Designing a nanobody against a HIT domain-containing protein

The site on this target, a HIT domain-containing protein from the Microgenomates group, mixes hydrophobic side chains on strands and a helix with loops bearing alanines, glutamate and lysines. A binder has to cover the nonpolar surface while leaving nearby charges and backbone groups with either a partner or access to water. Here the binder is a nanobody (VHH) of 118 residues. All structures and effects on binding described here come from a structure prediction model, not from experiments.

Target sequence: MESCVFCKIAAGSLPAEKVYEDDEMIVIPDKNPAAAIHLLFISKSHGEEFHSVDPGKLARMLGKVREKIAELKMAYRVAMNGMGATLVSNHLHIHLLEKVSADRPV

Starting nanobody: QVQLQESGGGLVQAGGSLRLSCAASGTTSSIYATGWYRQAPGKERELVAGISRTGVTGYADSVKSRFTISRDNAKNTVYLQMNSLKPEDTAVYYCAAFGAGTIFRLYWGQGTQVTVSS

Predicted complex (target, then binder):
Amino acid sequence: MESCVFCKIAAGSLPAEKVYEDDEMIVIPDKNPAAAIHLLFISKSHGEEFHSVDPGKLARMLGKVREKIAELKMAYRVAMNGMGATLVSNHLHIHLLEKVSADRPV
Amino acid sequence: QVQLQESGGGLVQAGGSLRLSCAASGTTSSIYATGWYRQAPGKERELVAGISRTGVTGYADSVKSRFTISRDNAKNTVYLQMNSLKPEDTAVYYCAAFGAGTIFRLYWGQGTQVTVSS
Repeated sequence: MESCVFCKIAAGSLPAEKVYEDDEMIVIPDKNPAAAIHLLFISKSHGEEFHSVDPGKLARMLGKVREKIAELKMAYRVAMNGMGATLVSNHLHIHLLEKVSADRPV
Repeated sequence: QVQLQESGGGLVQAGGSLRLSCAASGTTSSIYATGWYRQAPGKERELVAGISRTGVTGYADSVKSRFTISRDNAKNTVYLQMNSLKPEDTAVYYCAAFGAGTIFRLYWGQGTQVTVSS
């Protein structure tokens, strides 16, 4: 909680450039982007993972990702990194990136 | 708040080169990425190149290796160097700035025509 950067951003105690905000999520540009356009869709609740989050909330977060894809008119990748693959564990976040490369493995 | 001015379009023969410029003014500190879009007659507008605030670039497959996006932070200007131009590159090219803040904003320039003759 106190040490989680996404909790601090959601609470307003750490400044972030918010692209969108509602009661359940915030959307910010990644500070260290991996693509020309790289957005993070961040749950406002700590302690959630992809496998444990309420399915209805996950659907609403993915709905917002879909809206932004339609707005940006770009080739894209959507990614979610779980425990062991993310620097911020126990805090659900979804990446939306401009397409990085078609020749990259997934 | 953010205003974008494109320049550098025109008529060029196939195989030629053009350099587009996008000068930004206003509250530019909120821009986290800049992109070049193009729209050919009868086609949807498409992103062809983008550059992040930290210099990470990306390109559509159709322009990869021929176009280069770059930025001059001192001038608040983003460039699109277009080499080996083909008639299918003919389009209106739009600069777009991806803004953050209290309200999401995608800022657009007025567009600059690029025509590639065979």

Numbering is sequential along each chain and follows no antibody scheme. In the starting model, the nanobody's Y32, F98 and F104 lie against hydrophobic target residues, while its S52 and V56 meet the target loop running from P33 to A36. Its R53 and D61 form salt bridges with target E17 and K99, respectively, and its Y37, L47 and G101 hydrogen-bond to the target backbone. Each step makes one mutation in the best nanobody so far, called the reference, and is compared with it.

Step 1 is G58→E in CDR2, and predicted affinity is much lower. The glycine only grazes target A36 and E98, and with glutamate in its place the model cannot position the nanobody with confidence. Repulsion from target E98 is one possible cause, but there may simply be no room for a side chain. The starting design remains the reference.

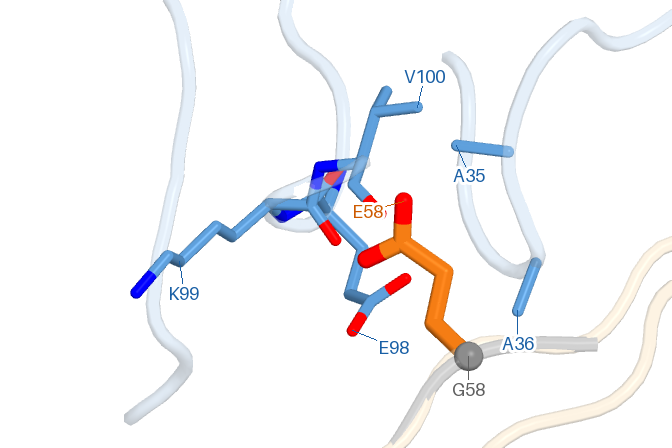
G58→E laid onto the earlier design's pose, with the old residue in gray, the new side chain in orange and target A35, A36, E98, K99 and V100 in blue. Here and below, any dashes link polar atoms that lie close in one sampled model; the text follows the consensus of the predictions, so the two can differ.

In step 2, V56→L in CDR2 ranks far worse. Valine rests against target A35, whereas the leucine variant has no reliable binding geometry. Both residues are hydrophobic, so the likely problem is shape: leucine reaches farther and branches at a different carbon, which may not suit a close approach to this loop.

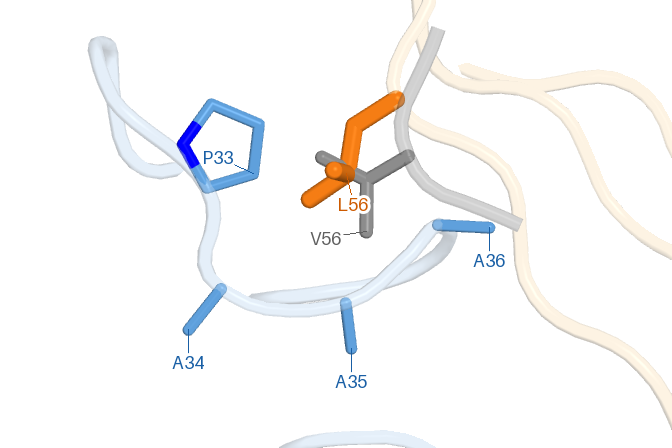
V56→L beside target P33, A34, A35 and A36.

Step 3 tries G50→H, also in CDR2, which is expected to reduce affinity sharply. G50 makes marginal contact with target A36, and no convincing complex emerges with histidine. A faint contact at a glycine need not signal a cavity waiting to be filled, and an imidazole ring here may hold the two surfaces apart.

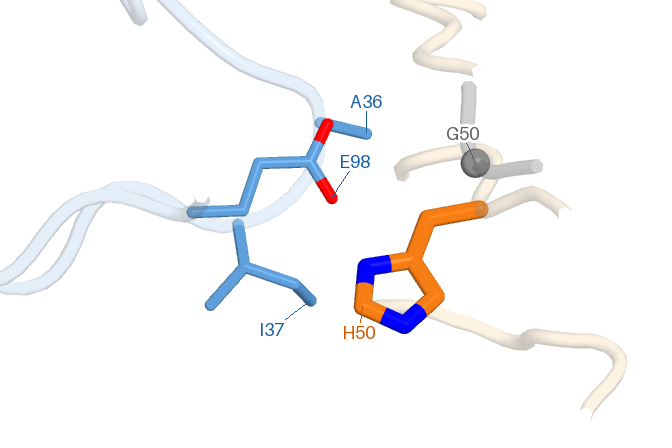
G50→H with target A36, I37 and E98.

Step 4 moves to CDR3 with A100→L, and the variant underperforms in silico. Alanine lies against target E17. Leucine keeps that contact and also reaches target P29, while a salt bridge appears elsewhere between nanobody K64 and target D103. These added contacts do not explain the loss, and the alanine stays.

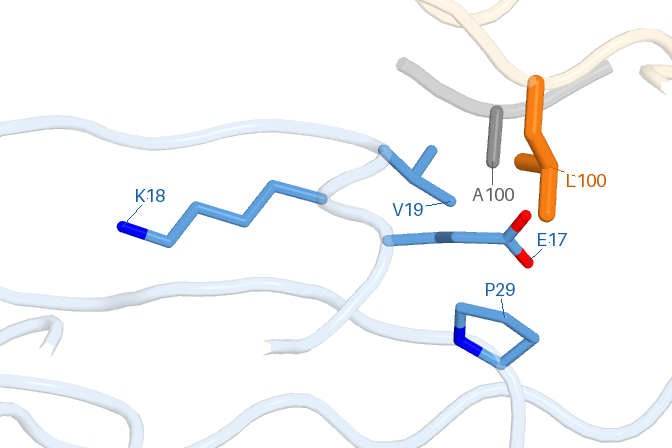
A100→L near target E17, K18, V19 and P29.

With S29→I in CDR1, step 5 gives a far lower predicted affinity. The serine just brushes target E17, yet the isoleucine variant cannot be docked with any certainty. So slight a contact hardly accounts for the result. One possibility is that a bulky, branched residue alters the conformation of CDR1, which also carries Y32.

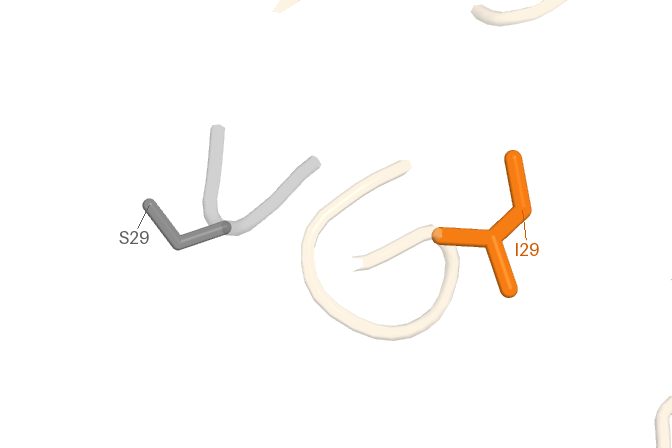
S29→I laid onto the earlier design's pose, with no target residue near enough to be drawn.

Step 6, Y32→K in CDR1, ranks much worse than the reference. The tyrosine ring covers target V19, P29 and L39, a nonpolar patch on the strands, and the lysine variant yields no dependable pose. Lysine offers a thin, flexible chain ending in a charge, probably a poor substitute for a broad ring on such a surface.

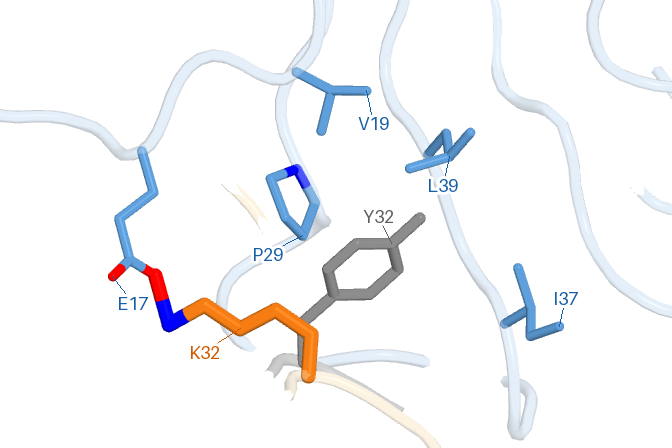
Y32→K among target E17, V19, P29, I37 and L39.

Step 7 introduces G58→Q in CDR2, and the variant underperforms badly in silico. Where glycine skims target A36 and E98, glutamine leaves the model without a trustworthy arrangement of the two proteins. Glutamine is about the size of glutamate but neutral, so charge repulsion alone is unlikely to explain step 1. Bulk, or the loss of glycine's backbone freedom, fits both results.

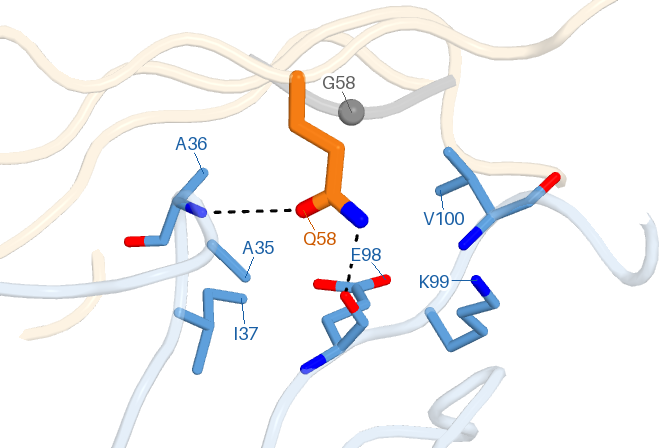
G58→Q with target A35, A36, I37, E98, K99 and V100.

In step 8, F98→V in CDR3 is expected to reduce affinity greatly. The phenylalanine touches both target I37 on a strand and target L72 on a helix, while the valine variant has no clear placement. Valine is still hydrophobic, but it is probably too short to span these two parts of the site.

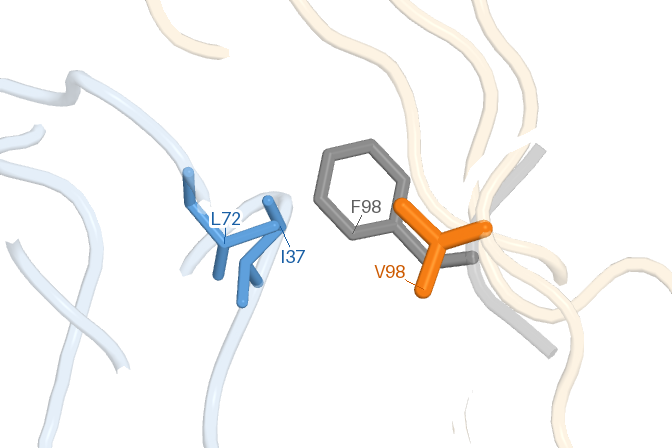
F98→V with target I37 and L72.

Step 9 makes F98→E at the same position, and predicted affinity is far lower. Without the ring against target I37 and L72, the model settles on no credible complex. Glutamate is longer than valine, but it would bring a carboxylate among nonpolar side chains, presumably with nothing to repay the cost of shedding its water.

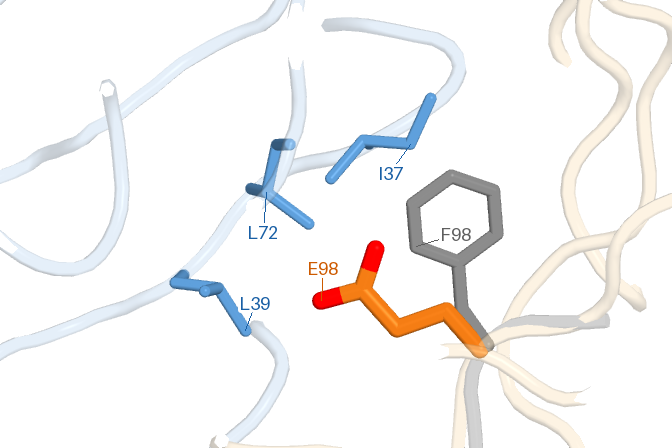
F98→E laid onto the earlier design's pose, near target I37, L39 and L72.

Step 10 is L106→I in CDR3, which ranks better. Leucine makes only light contact with target E71, and isoleucine lightly touches both E71 and L72. In addition, nanobody F104 now presses against target E71. Moving the side-chain branch closer to the backbone may help CDR3 settle against the helix, so the benefit could be partly indirect. This variant becomes the reference.

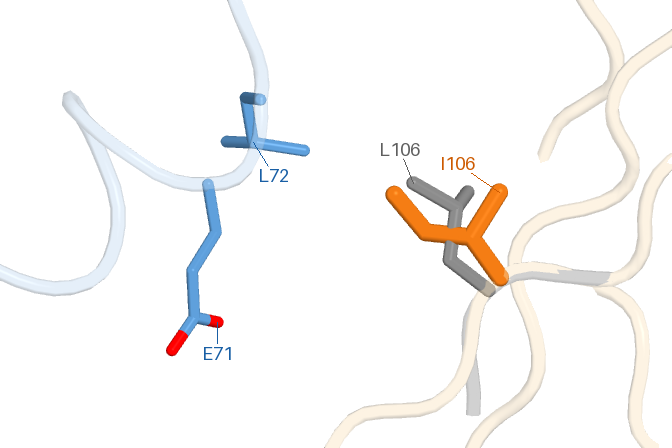
L106→I beside target E71 and L72.

In step 11, T28→I in CDR1 leaves predicted affinity essentially unchanged. Neither threonine nor isoleucine has a lasting contact with the target, so the added hydrophobic surface apparently has nothing to cover. The mutation is not kept.

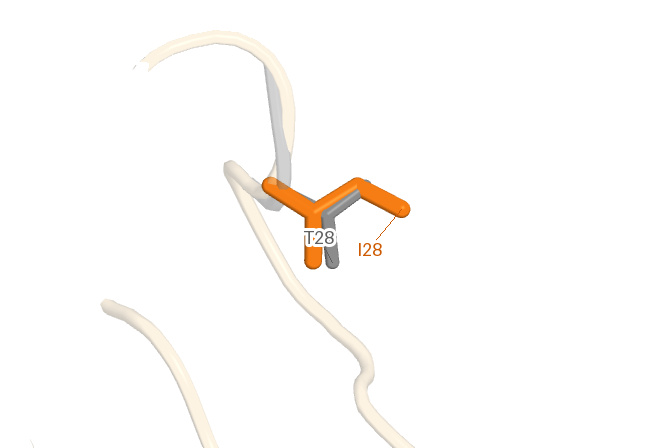
T28→I, with no target residue close enough to be shown.

Step 12 places R53→P in CDR2, and the design ranks far worse. Arginine forms a salt bridge with target E17, whereas proline makes no consistent contact. Losing the charge pair is a plausible cause, although proline also constrains the backbone and removes its amide hydrogen, and this step cannot separate those effects.

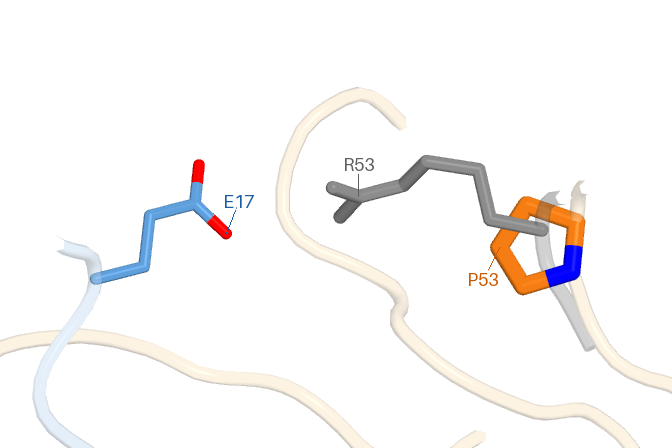
R53→P with target E17.

Step 13, Y32→W in CDR1, outperforms the reference in silico. Tryptophan retains the tyrosine's contacts with target V19, P29 and L39 and extends to target I37, which nanobody F98 also touches. The larger indole ring probably covers the hydrophobic patch more completely. Together with the lysine result, this suggests a preference for broad aromatic surface here. W32 is carried forward with I106 in the new reference.

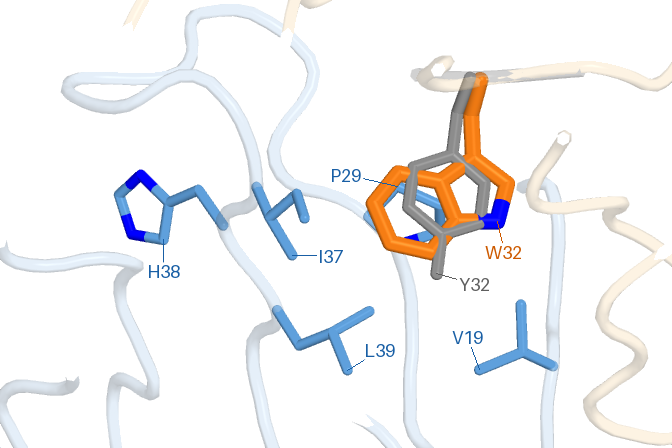
Y32→W among target V19, P29, I37, H38 and L39.

For step 14 the mutation is I103→R in CDR3, and the ranking is about level. Either side chain only grazes target V19, which suggests that the position is exposed enough to accept a charge. The salt bridge between nanobody D61 and target K99, seen in the starting model, reappears without a net benefit. The reference keeps I103.

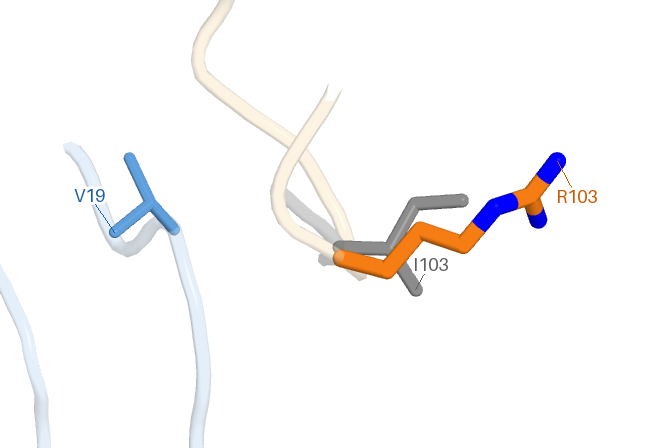
I103→R near target V19.

Step 15 applies F98→V to the reference carrying W32 and I106, and predicted affinity is much lower. Unlike step 8, this gives a complex that can be examined: valine still meets target L72 but loses target I37. Nanobody I106 sits more snugly against target E71 and L72, which does not make up the difference. This supports the inference that position 98 must reach both strand and helix.

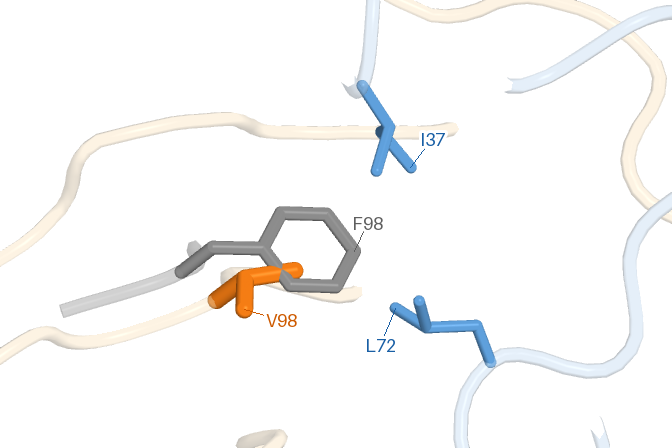
F98→V beside target I37 and L72.

In step 16, G58→K in CDR2 is expected to reduce affinity by a wide margin. Glycine in the reference lightly touches target A36, E98 and V100, and the lysine variant has no well-defined placement, even though its charge could complement target E98. Negative, neutral and positive side chains all fare poorly here, pointing to limited space or a backbone need for glycine.

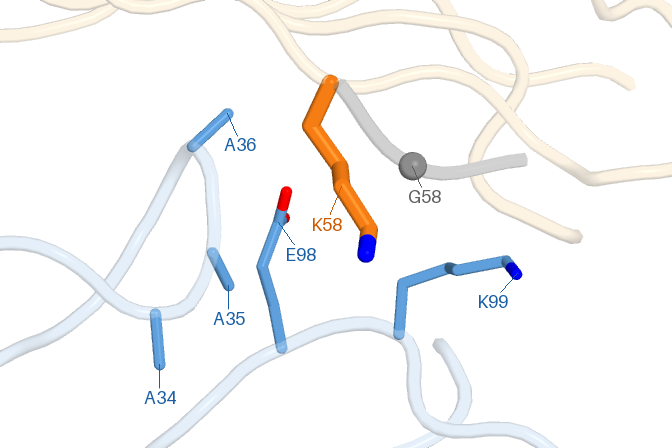
G58→K with target A34, A35, A36, E98 and K99.

Step 17 tests Y59→K in CDR2, which performs on a par with the reference in silico. Tyrosine makes glancing contacts with target E98 and V100, and lysine keeps only the one with E98, without forming a salt bridge. The position seems peripheral, despite being next to the sensitive G58. Tyrosine is retained.

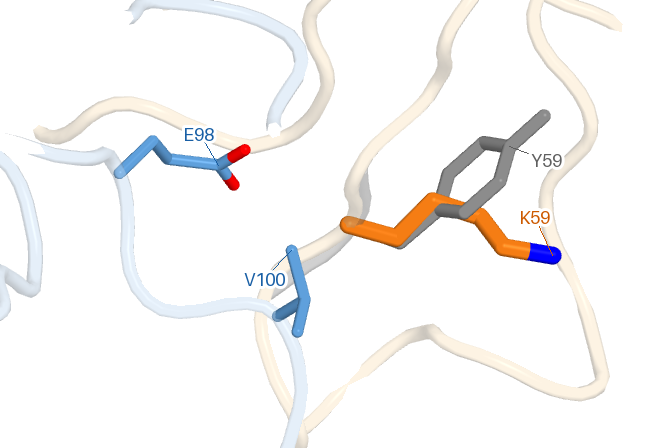
Y59→K near target E98 and V100.

Step 18 is G50→Y in CDR2, and it ranks much worse. The glycine's faint contact with target A36 gives way to a complex that the model cannot assemble confidently. As with histidine, a ring probably does not fit where the nanobody approaches this loop, though small replacements remain untested.

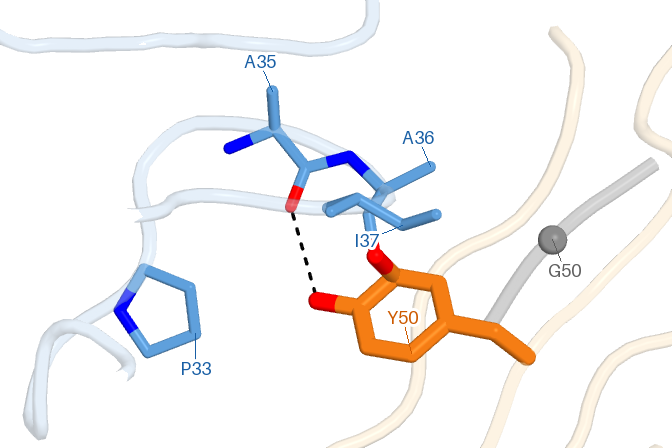
G50→Y with target P33, A35, A36 and I37.

The best design overall is the one from step 13, combining L106→I and Y32→W. It ranks far better than the starting nanobody, and its interface is predicted with moderate confidence.

Final nanobody: QVQLQESGGGLVQAGGSLRLSCAASGTTSSIWATGWYRQAPGKERELVAGISRTGVTGYADSVKSRFTISRDNAKNTVYLQMNSLKPEDTAVYYCAAFGAGTIFRIYWGQGTQVTVSS

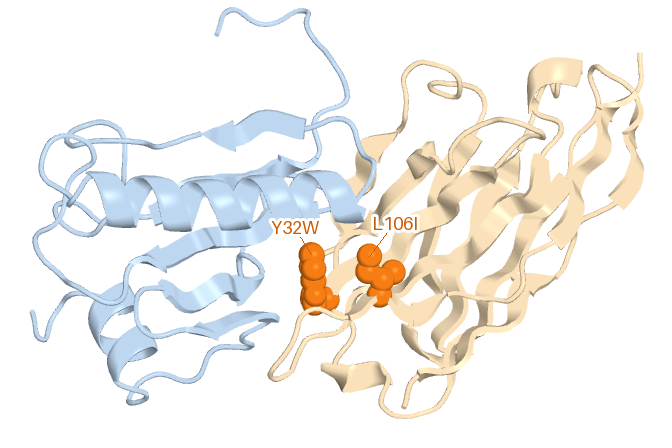
The whole final complex, with the target in pale blue, the nanobody in pale orange and the side chains that differ from the start, W32 and I106, as orange spheres.

Against this target, the predictions favor aromatic side chains over the hydrophobic strands and helix. Nanobody position 32 does best with tryptophan, covering target V19, P29, I37 and L39, and position 98 with phenylalanine, spanning target I37 and L72. Isoleucine is preferred to leucine at 106. Nearby F104, which is never varied, lies against target V19, K68, E71 and L72 in the final model and shares a backbone hydrogen bond with V19.

Around these rings, the favored design keeps R53 paired with target E17, and short side chains at V56 and A100. Its other modelled contacts are untested by mutation: S52 rests on target P33 and A36, G101 bonds to the backbone of target K18, and framework residues Y37, E44 and L47 engage target L72 to M74 through hydrogen bonds, a salt bridge and nonpolar contact.

The predictions disfavor a charge at nanobody position 32 or 98, a short side chain at 98, proline at 53 and extra bulk at 29, 56 or 100. They consistently favor leaving glycine at 50 and 58, facing the target's alanine-rich loop, while the changes tried at 28, 103 and 59 are tolerated but bring no predicted gain.